The target is an RNA polymerase sigma-70 region 4 domain-containing protein from Bacillaceae.

Target sequence: MGAISEKERRLESKYPALDNPAGVRMLLGDYHALKERQYAGDYDAVVILVDLATAIERAGLTDRQREALRLVFEDDLSQVDTADMLGVSKQTVNRLVSVGLAKVARVFESWARQGEGYSLDVNETEGERQNDEIH

Starting nanobody, numbered sequentially along the chain: EVQLVESGGGLVQPGGSLTLSCAASGFTFSIAYMAWYRQAPGKKRELVAGVVTSGFPNYMDSVKGRFTISRDNAKNSVYLQMNSLRAEDTAVYYCAATDEYDDDEPYWGQGTLVTVSS

Predicted starting complex, target first:
Amino acid sequence: MGAISEKERRLESKYPALDNPAGVRMLLGDYHALKERQYAGDYDAVVILVDLATAIERAGLTDRQREALRLVFEDDLSQVDTADMLGVSKQTVNRLVSVGLAKVARVFESWARQGEGYSLDVNETEGERQNDEIH
Amino acid sequence: EVQLVESGGGLVQPGGSLTLSCAASGFTFSIAYMAWYRQAPGKKRELVAGVVTSGFPNYMDSVKGRFTISRDNAKNSVYLQMNSLRAEDTAVYYCAATDEYDDDEPYWGQGTLVTVSS
Repeated sequence: MGAISEKERRLESKYPALDNPAGVRMLLGDYHALKERQYAGDYDAVVILVDLATAIERAGLTDRQREALRLVFEDDLSQVDTADMLGVSKQTVNRLVSVGLAKVARVFESWARQGEGYSLDVNETEGERQNDEIH
Repeated sequence: EVQLVESGGGLVQPGGSLTLSCAASGFTFSIAYMAWYRQAPGKKRELVAGVVTSGFPNYMDSVKGRFTISRDNAKNSVYLQMNSLRAEDTAVYYCAATDEYDDDEPYWGQGTLVTVSS
């Protein structure tokens, strides 16, 4: 993994296992800390959040999988409260989250395999970033 | 027709181990979220462990470190290795399958009884 800039490789070095659900969970678990860095003007956090939003957009999530991820990780609801809001069981929320994390991980895996990586130094066009901010 | 056939249940002493197996047919196993649930008498059925198509697992807190779920997509099978069994693990264990691209209710097996007793 030959990155030129430490900051531009921060996503991969900070979150080295985004090709699996546990790594994606770690990144999503840091969502609020990343939002605070964004509000403080940390451009590295902005790029990380844009890449995360893009991966979520490309993951092929069902509407309920997307909503479950938002409620649990962006809105910081418990799985019980998420279940109440979605009108499903807690076990269903667990499944929606588990499958959703795996689908997002598949996007990151695909990017790494194609050389599109998480490196902020990778010459990706600005047009590929999504300005889809999660609350 | 969807079939989920569980096996491996039985009577075991506290601290013992069992391996549950579930053989699946009648659907595309490689796109299914697979899970084990359990139901003790008079209680609601609860999720024990699940595994996504890539093989990555999730567990309820009370079984983490003791139970291991796995799947073999070539054999259309899912397994639950249960170690350090406790009396509270006594239940009928059910294999369940859900298409990862649908949010439908799971398909269920008939269950296999696990009894943990001295």

All structures and outcomes here are computed rather than measured, so every effect on binding is a prediction.

## Candidate 1: Y33H

In the starting design, our first baseline, binder Y33 in CDR1 rests against target R95 and V99. Y33H gives it a smaller, more polar ring. The candidate underperforms badly in silico and is set aside. Histidine's contacts are uncertain because the binder cannot be placed reliably, but its ring may cover too little of the valine and the arginine's hydrocarbon stem.

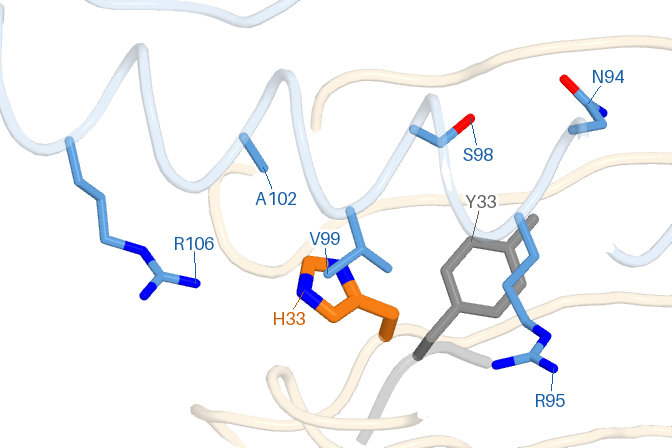
Y33H near target R95 and V99, with the old side chain in gray, the new one in orange and target residues in blue. Only one of the repeated predictions is pictured each time, with dashes for its possible hydrogen bonds; some don't hold up in repeat predictions, and the text doesn't count them.

## Candidate 2: F56D

Binder F56 in CDR2 lies against target N20, P21 and A22. F56D trades its phenyl ring for a short, negatively charged side chain. This comes out behind in the prediction, so F56 stays. No dependable binding geometry emerges. Aromatic rings often sit well against proline, and aspartate probably offers target P21 too little nonpolar surface.

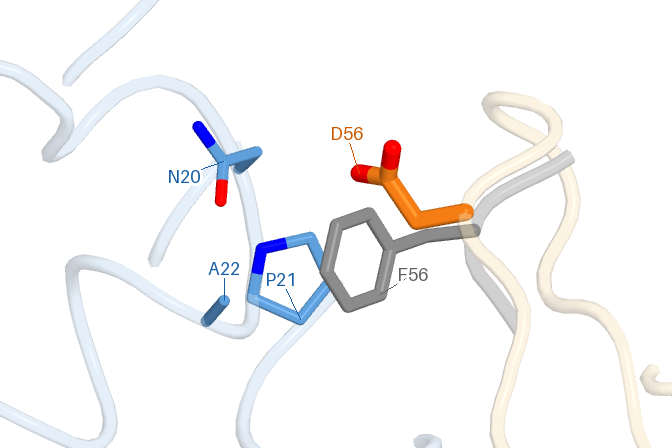
F56D beside target N20, P21 and A22.

## Candidate 3: Y33D

Y33D puts an acid where the binder's tyrosine meets target R95 and V99. The prediction leaves it far behind the baseline, with no trustworthy placement on the target. Aspartate can pair with arginine in principle, but a nearby opposite charge seems a poor substitute for the tyrosine's reach and broad face.

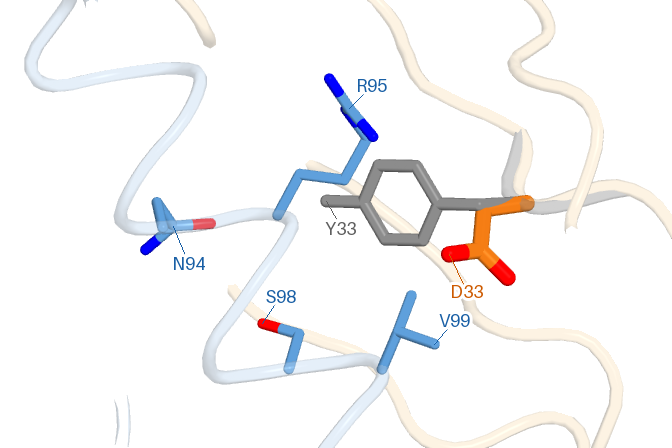
Y33D laid onto the baseline pose, with target N94, R95, S98 and V99.

## Candidate 4: T98Y

Binder T98 in CDR3 also touches target R95. T98Y replaces this compact residue with a large aromatic one. The candidate underperforms in silico, and threonine is retained. The modeled complex is too uncertain to assign new contacts. Crowding is one possibility, since binder Y33 already lies against the same arginine.

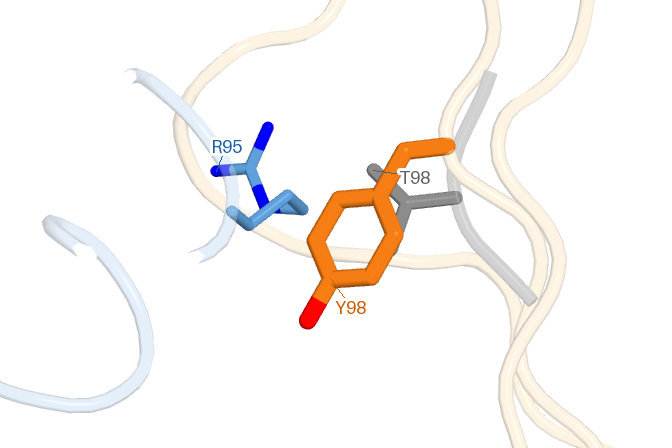
T98Y next to target R95.

## Candidate 5: V52I

Binder V52 in CDR2 sits against S98, V99 and A102 on a target helix. V52I adds a single methylene group while keeping the side chain branched and hydrophobic. It comes out far behind in the prediction, and the binder has no well-defined position. The small target residues may allow an approach so close that even an extra carbon is hard to fit.

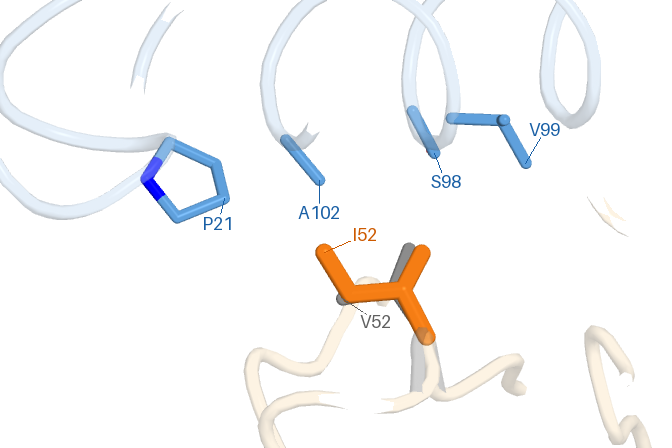
V52I overlaid on the baseline pose, with target P21, S98, V99 and A102.

## Candidate 6: D103T

Binder D103 in CDR3 hydrogen-bonds to target T62 and nestles against both that residue and target R64. D103T removes the charge and supplies a branched side chain with a hydroxyl. In silico, it underperforms by a wide margin. There is no reliable pose to inspect, though losing a negative charge beside the arginine is a plausible cause.

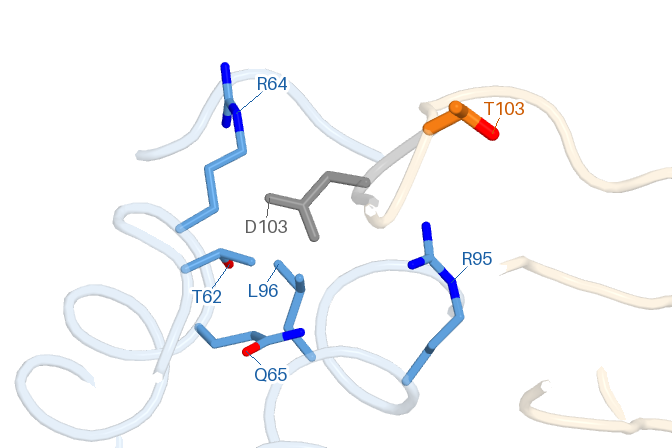
D103T laid onto the baseline pose near target T62, R64 and Q65.

## Candidate 7: D103A

D103A cuts the same binder aspartate, the partner of target T62 and R64, down to a methyl group. The baseline stays far ahead in the prediction. How this variant would sit on the target is unresolved, but alanine's side chain has neither charge nor hydrogen-bonding ability, which probably suits this polar patch poorly.

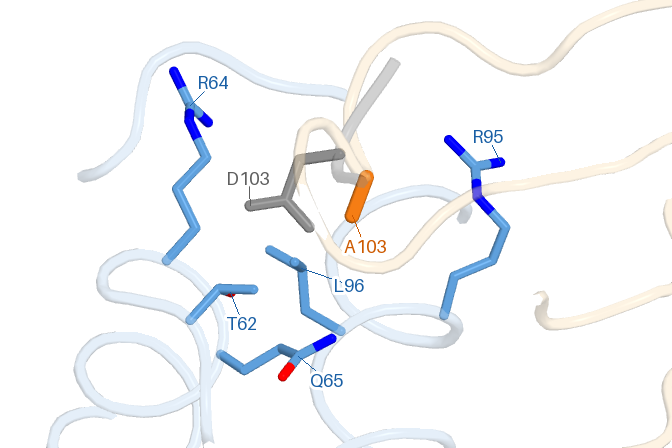
D103A among target T62, R64, Q65, R95 and L96.

## Candidate 8: Y101P

Binder Y101 in CDR3 leans on target K103. Y101P substitutes a residue that restricts the backbone and lacks an amide hydrogen. The candidate underperforms heavily in silico and yields no convincing complex. Proline may distort the loop, which would matter because the backbone of neighboring binder E100 hydrogen-bonds to target Q65 and K103 in the baseline.

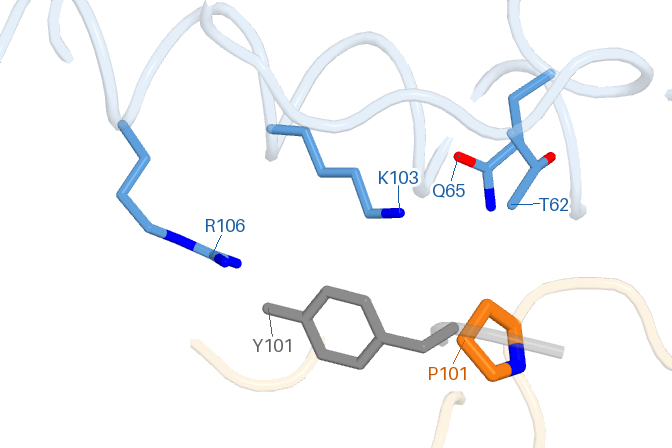
Y101P with target T62, Q65, K103 and R106.

## Candidate 9: Y33R

Y33R exchanges the binder ring that covers target R95 and V99 for a long, flexible, positively charged side chain. It finishes far behind the baseline in the prediction. Its contacts cannot be read with confidence. Losing the tyrosine's fit may be explanation enough, and repulsion from target R95 could add to the cost.

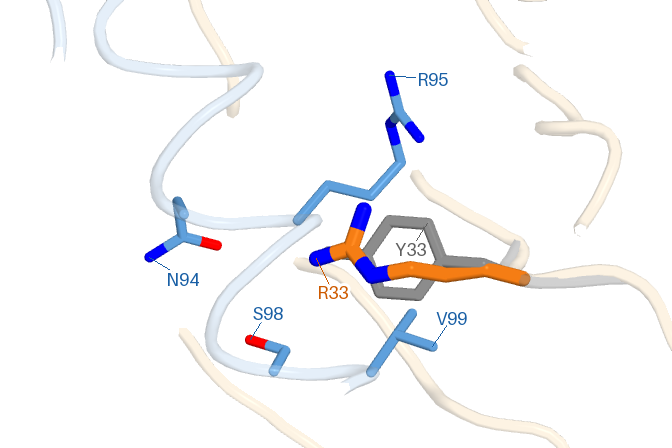
Y33R superimposed on the baseline pose, with target N94, R95, S98 and V99.

## Candidate 10: Y101W

Y101W enlarges the binder's aromatic side chain at its contact with target K103. The candidate comes out about level in the prediction, so the baseline is unchanged. Tryptophan keeps the contact with the lysine and also reaches target G60. Extra aromatic surface apparently brings little here: touching more of the target need not improve a design.

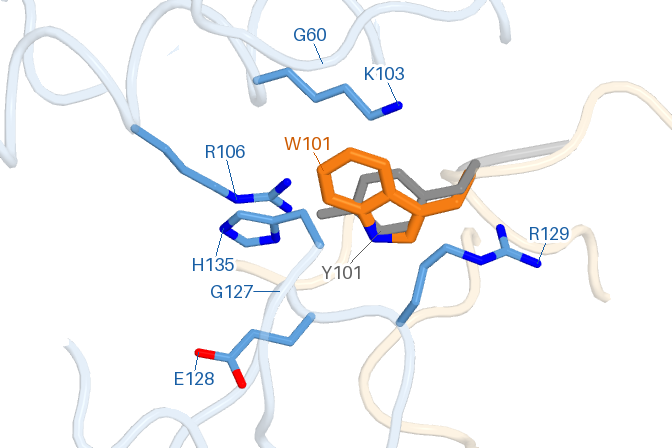
Y101W near target G60, K103 and R106, with the old binder laid onto the new pose.

## Candidate 11: D103S

D103S places a small, unbranched hydroxyl side chain where the binder's aspartate engages target T62 and R64. It underperforms severely in silico, and its placement is unreliable. Serine, threonine and alanine all fare poorly, which suggests that the site favors the carboxylate itself and that neither small size nor a hydroxyl can replace it.

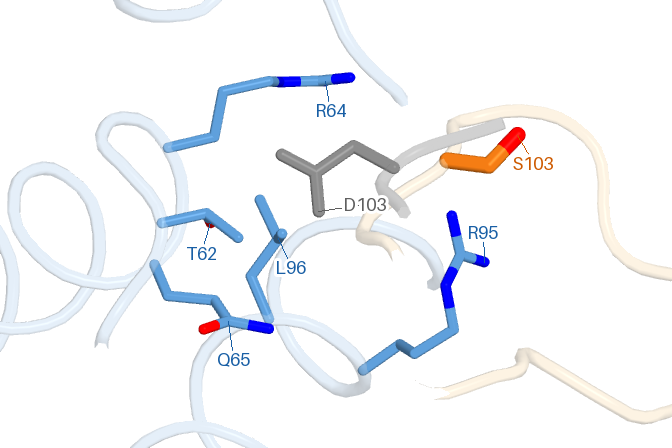
D103S beside target T62, R64 and Q65.

## Candidate 12: Y33F

Y33F keeps the binder ring that meets target R95 and V99 and removes only its hydroxyl. The prediction puts this candidate far behind, without a credible bound arrangement. Aromatic character alone therefore seems insufficient. The hydroxyl appears to matter, but the baseline shows no hydrogen bond from it to the target, so the contacts do not explain why.

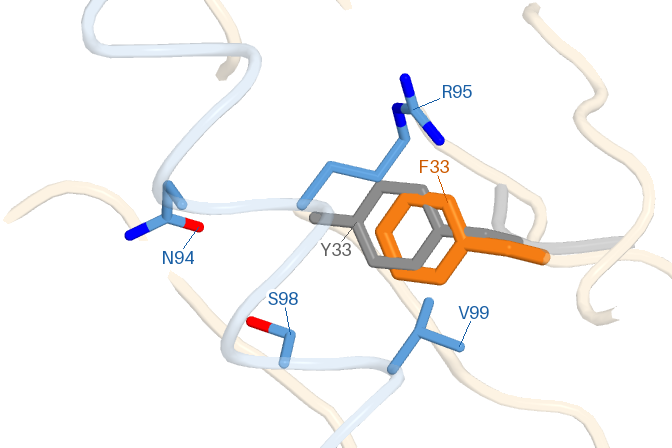
Y33F with target N94, R95, S98 and V99.

## Candidate 13: Y101N

Y101N replaces the binder ring lying against target K103 with a short, neutral amide. The candidate outperforms the starting design in silico and becomes the baseline.

Binder N101 now hydrogen-bonds to target K103, while elsewhere binder V52 loses touch with target V99. An amide oxygen is a good acceptor for a lysine's ammonium group. A directed polar bond from an undistorted loop may be worth more here than bulk, which would also fit the tryptophan and proline results.

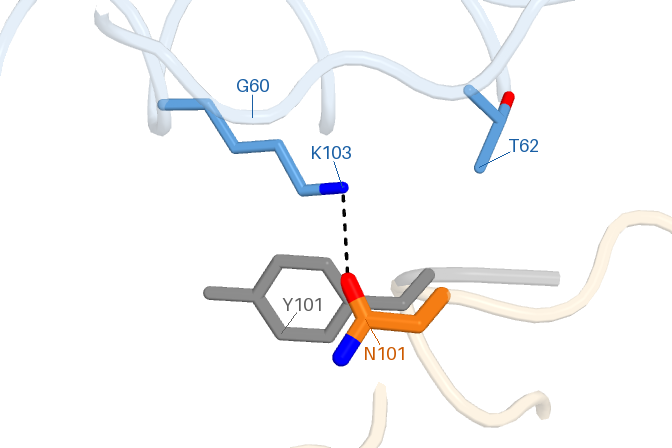
Y101N near target G60, T62 and K103, with the old binder laid onto the new pose.

## Candidate 14: T53S

Binder T53 in CDR2 hydrogen-bonds to target R106. T53S, made on the baseline carrying Y101N, removes a methyl group and keeps the hydroxyl. It comes out ahead in the prediction and is carried forward.

Binder S53 has no persistent target contact in this model. Binder V52 regains target V99, but binder F56 loses target A22, and the salt bridge from binder E100 to target R106 disappears. These changes do not readily explain the gain, although a smaller residue might let CDR2 settle more comfortably.

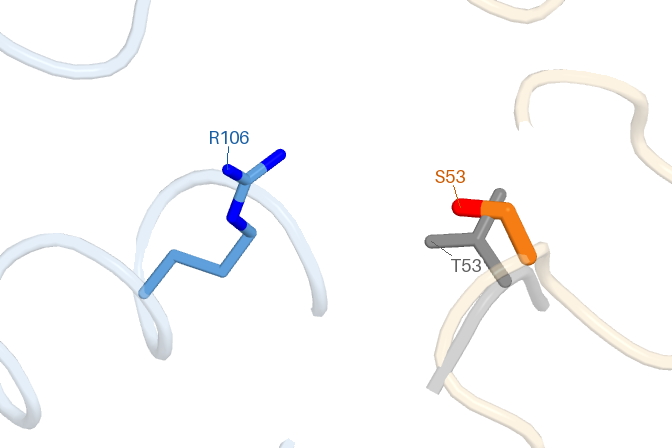
T53S next to target R106.

## Candidate 15: F56I

With Y101N and T53S in place, binder F56 contacts target N20 and P21. F56I swaps its flat ring for a branched aliphatic group. The candidate underperforms sharply in silico and is dropped. Isoleucine still touches target P21 but no longer reaches N20. Together with F56D, this suggests that the ring's shape and reach matter beyond simple hydrophobicity.

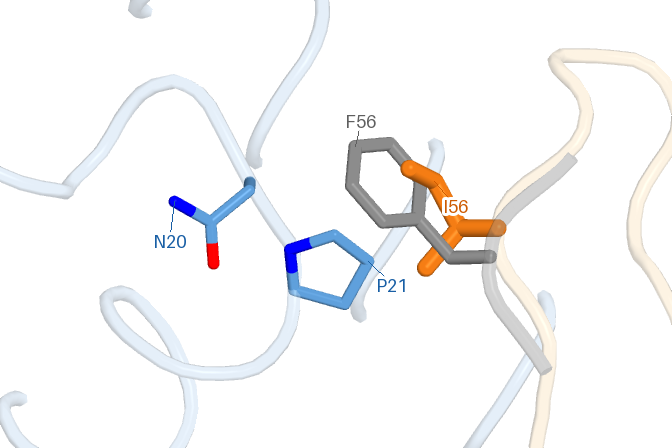
F56I beside target N20 and P21.

## Candidate 16: P106E

Binder P106 in CDR3 makes no lasting contact with the target. P106E frees the backbone from the proline ring and adds a negative charge. The prediction places it ahead, and it joins Y101N and T53S in the baseline.

Binder E106 only grazes target R95, and the clearer changes lie nearby. Binder D103 gains a backbone hydrogen bond with target R64 and a hydrogen bond to target Q65, while binder D104 forms a salt bridge with R64. The benefit is probably indirect, with the loop better able to present its acids, though added charge near the target's arginines may also help.

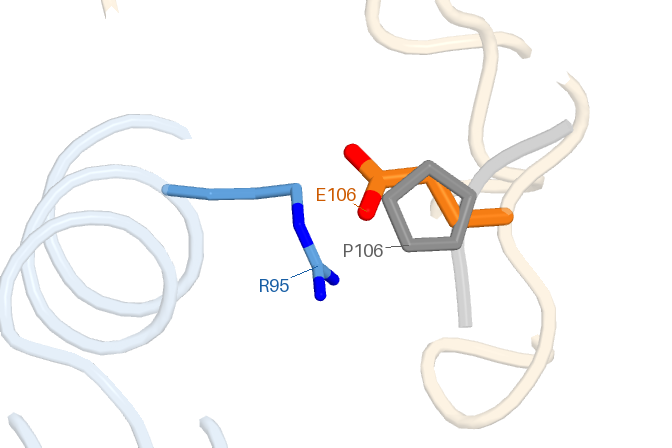
P106E near target R95.

## Candidate 17: V52I

V52I is now made on the baseline carrying Y101N, T53S and P106E, where binder V52 contacts target S98, V99 and A102. Once again it comes out far behind in the prediction. Isoleucine retains target A102 but loses S98 and V99. That a larger residue touches less of the helix suggests it props the surfaces apart.

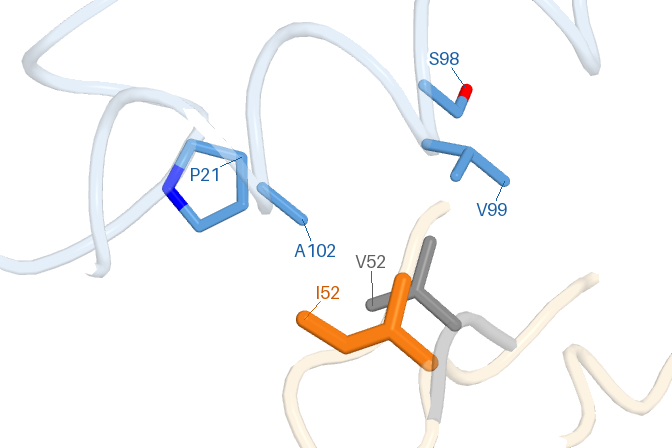
V52I with target P21, S98, V99 and A102.

## Candidate 18: V52E

V52E introduces a longer, charged side chain where the binder's valine meets target S98, V99 and A102. It underperforms greatly in silico, so valine stays. Glutamate touches only target S98. Binder Y37 in the framework also loses target Q91, and binder D103 loses its backbone hydrogen bond with target R64. Extra length and charge in a snug, largely nonpolar site probably disturb the wider interface.

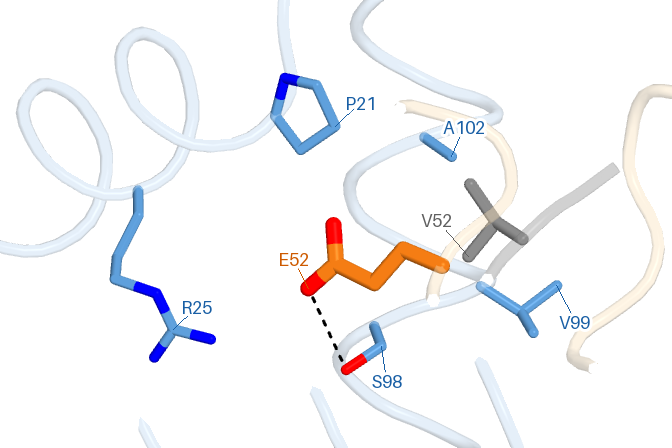
V52E with target P21, R25, S98, V99 and A102.

## The resulting design

The best design is candidate 16, which combines Y101N, T53S and P106E and comes out far ahead of the start in the prediction.

Final sequence: EVQLVESGGGLVQPGGSLTLSCAASGFTFSIAYMAWYRQAPGKKRELVAGVVSSGFPNYMDSVKGRFTISRDNAKNSVYLQMNSLRAEDTAVYYCAATDENDDDEEYWGQGTLVTVSS

Its interface is modeled with confidence. In this complex binder S53 does hydrogen-bond to target R106, although that contact is not steady when the serine is first introduced.

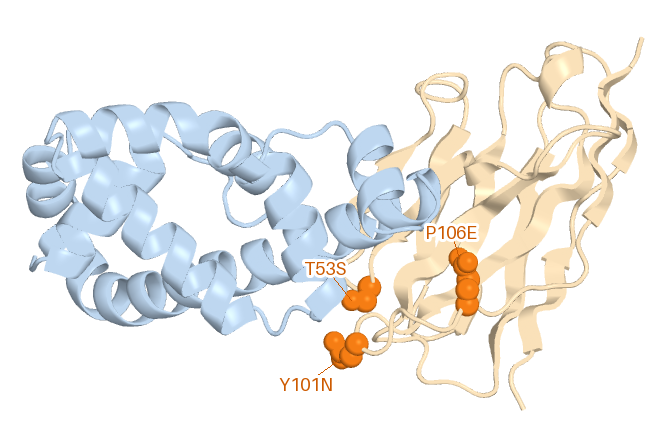
The whole final complex, with the target in pale blue, the binder in pale orange and side chains that differ from the start as orange spheres.

## What this target wants from a binder

The predictions favor closely fitted side chains along the target helix that runs through Q91 to R106. Binder position 33 calls for tyrosine against target R95 and V99, and position 52 for valine against target S98, V99 and A102. Threonine is preferred to tyrosine at binder position 98, and serine to threonine at 53. Beside the helix, binder F56 supplies a flat ring for target N20 and P21. Framework residues Y37 and L47 both touch target Q91, though alternatives there are untested.

In CDR3, the predictions favor polar and acidic residues. Binder E100 makes backbone hydrogen bonds with target Q65 and K103, and a small amide at binder position 101 bonds to the same lysine. Binder D103 hydrogen-bonds to target T62 and Q65 and, like binder D104, forms a salt bridge with target R64. Glutamate at binder position 106 appears to support this arrangement.

The binder changes to avoid, according to the predictions, are replacing Y33 even with phenylalanine, enlarging V52 or T98, removing the ring of F56, neutralizing D103 and placing proline at position 101.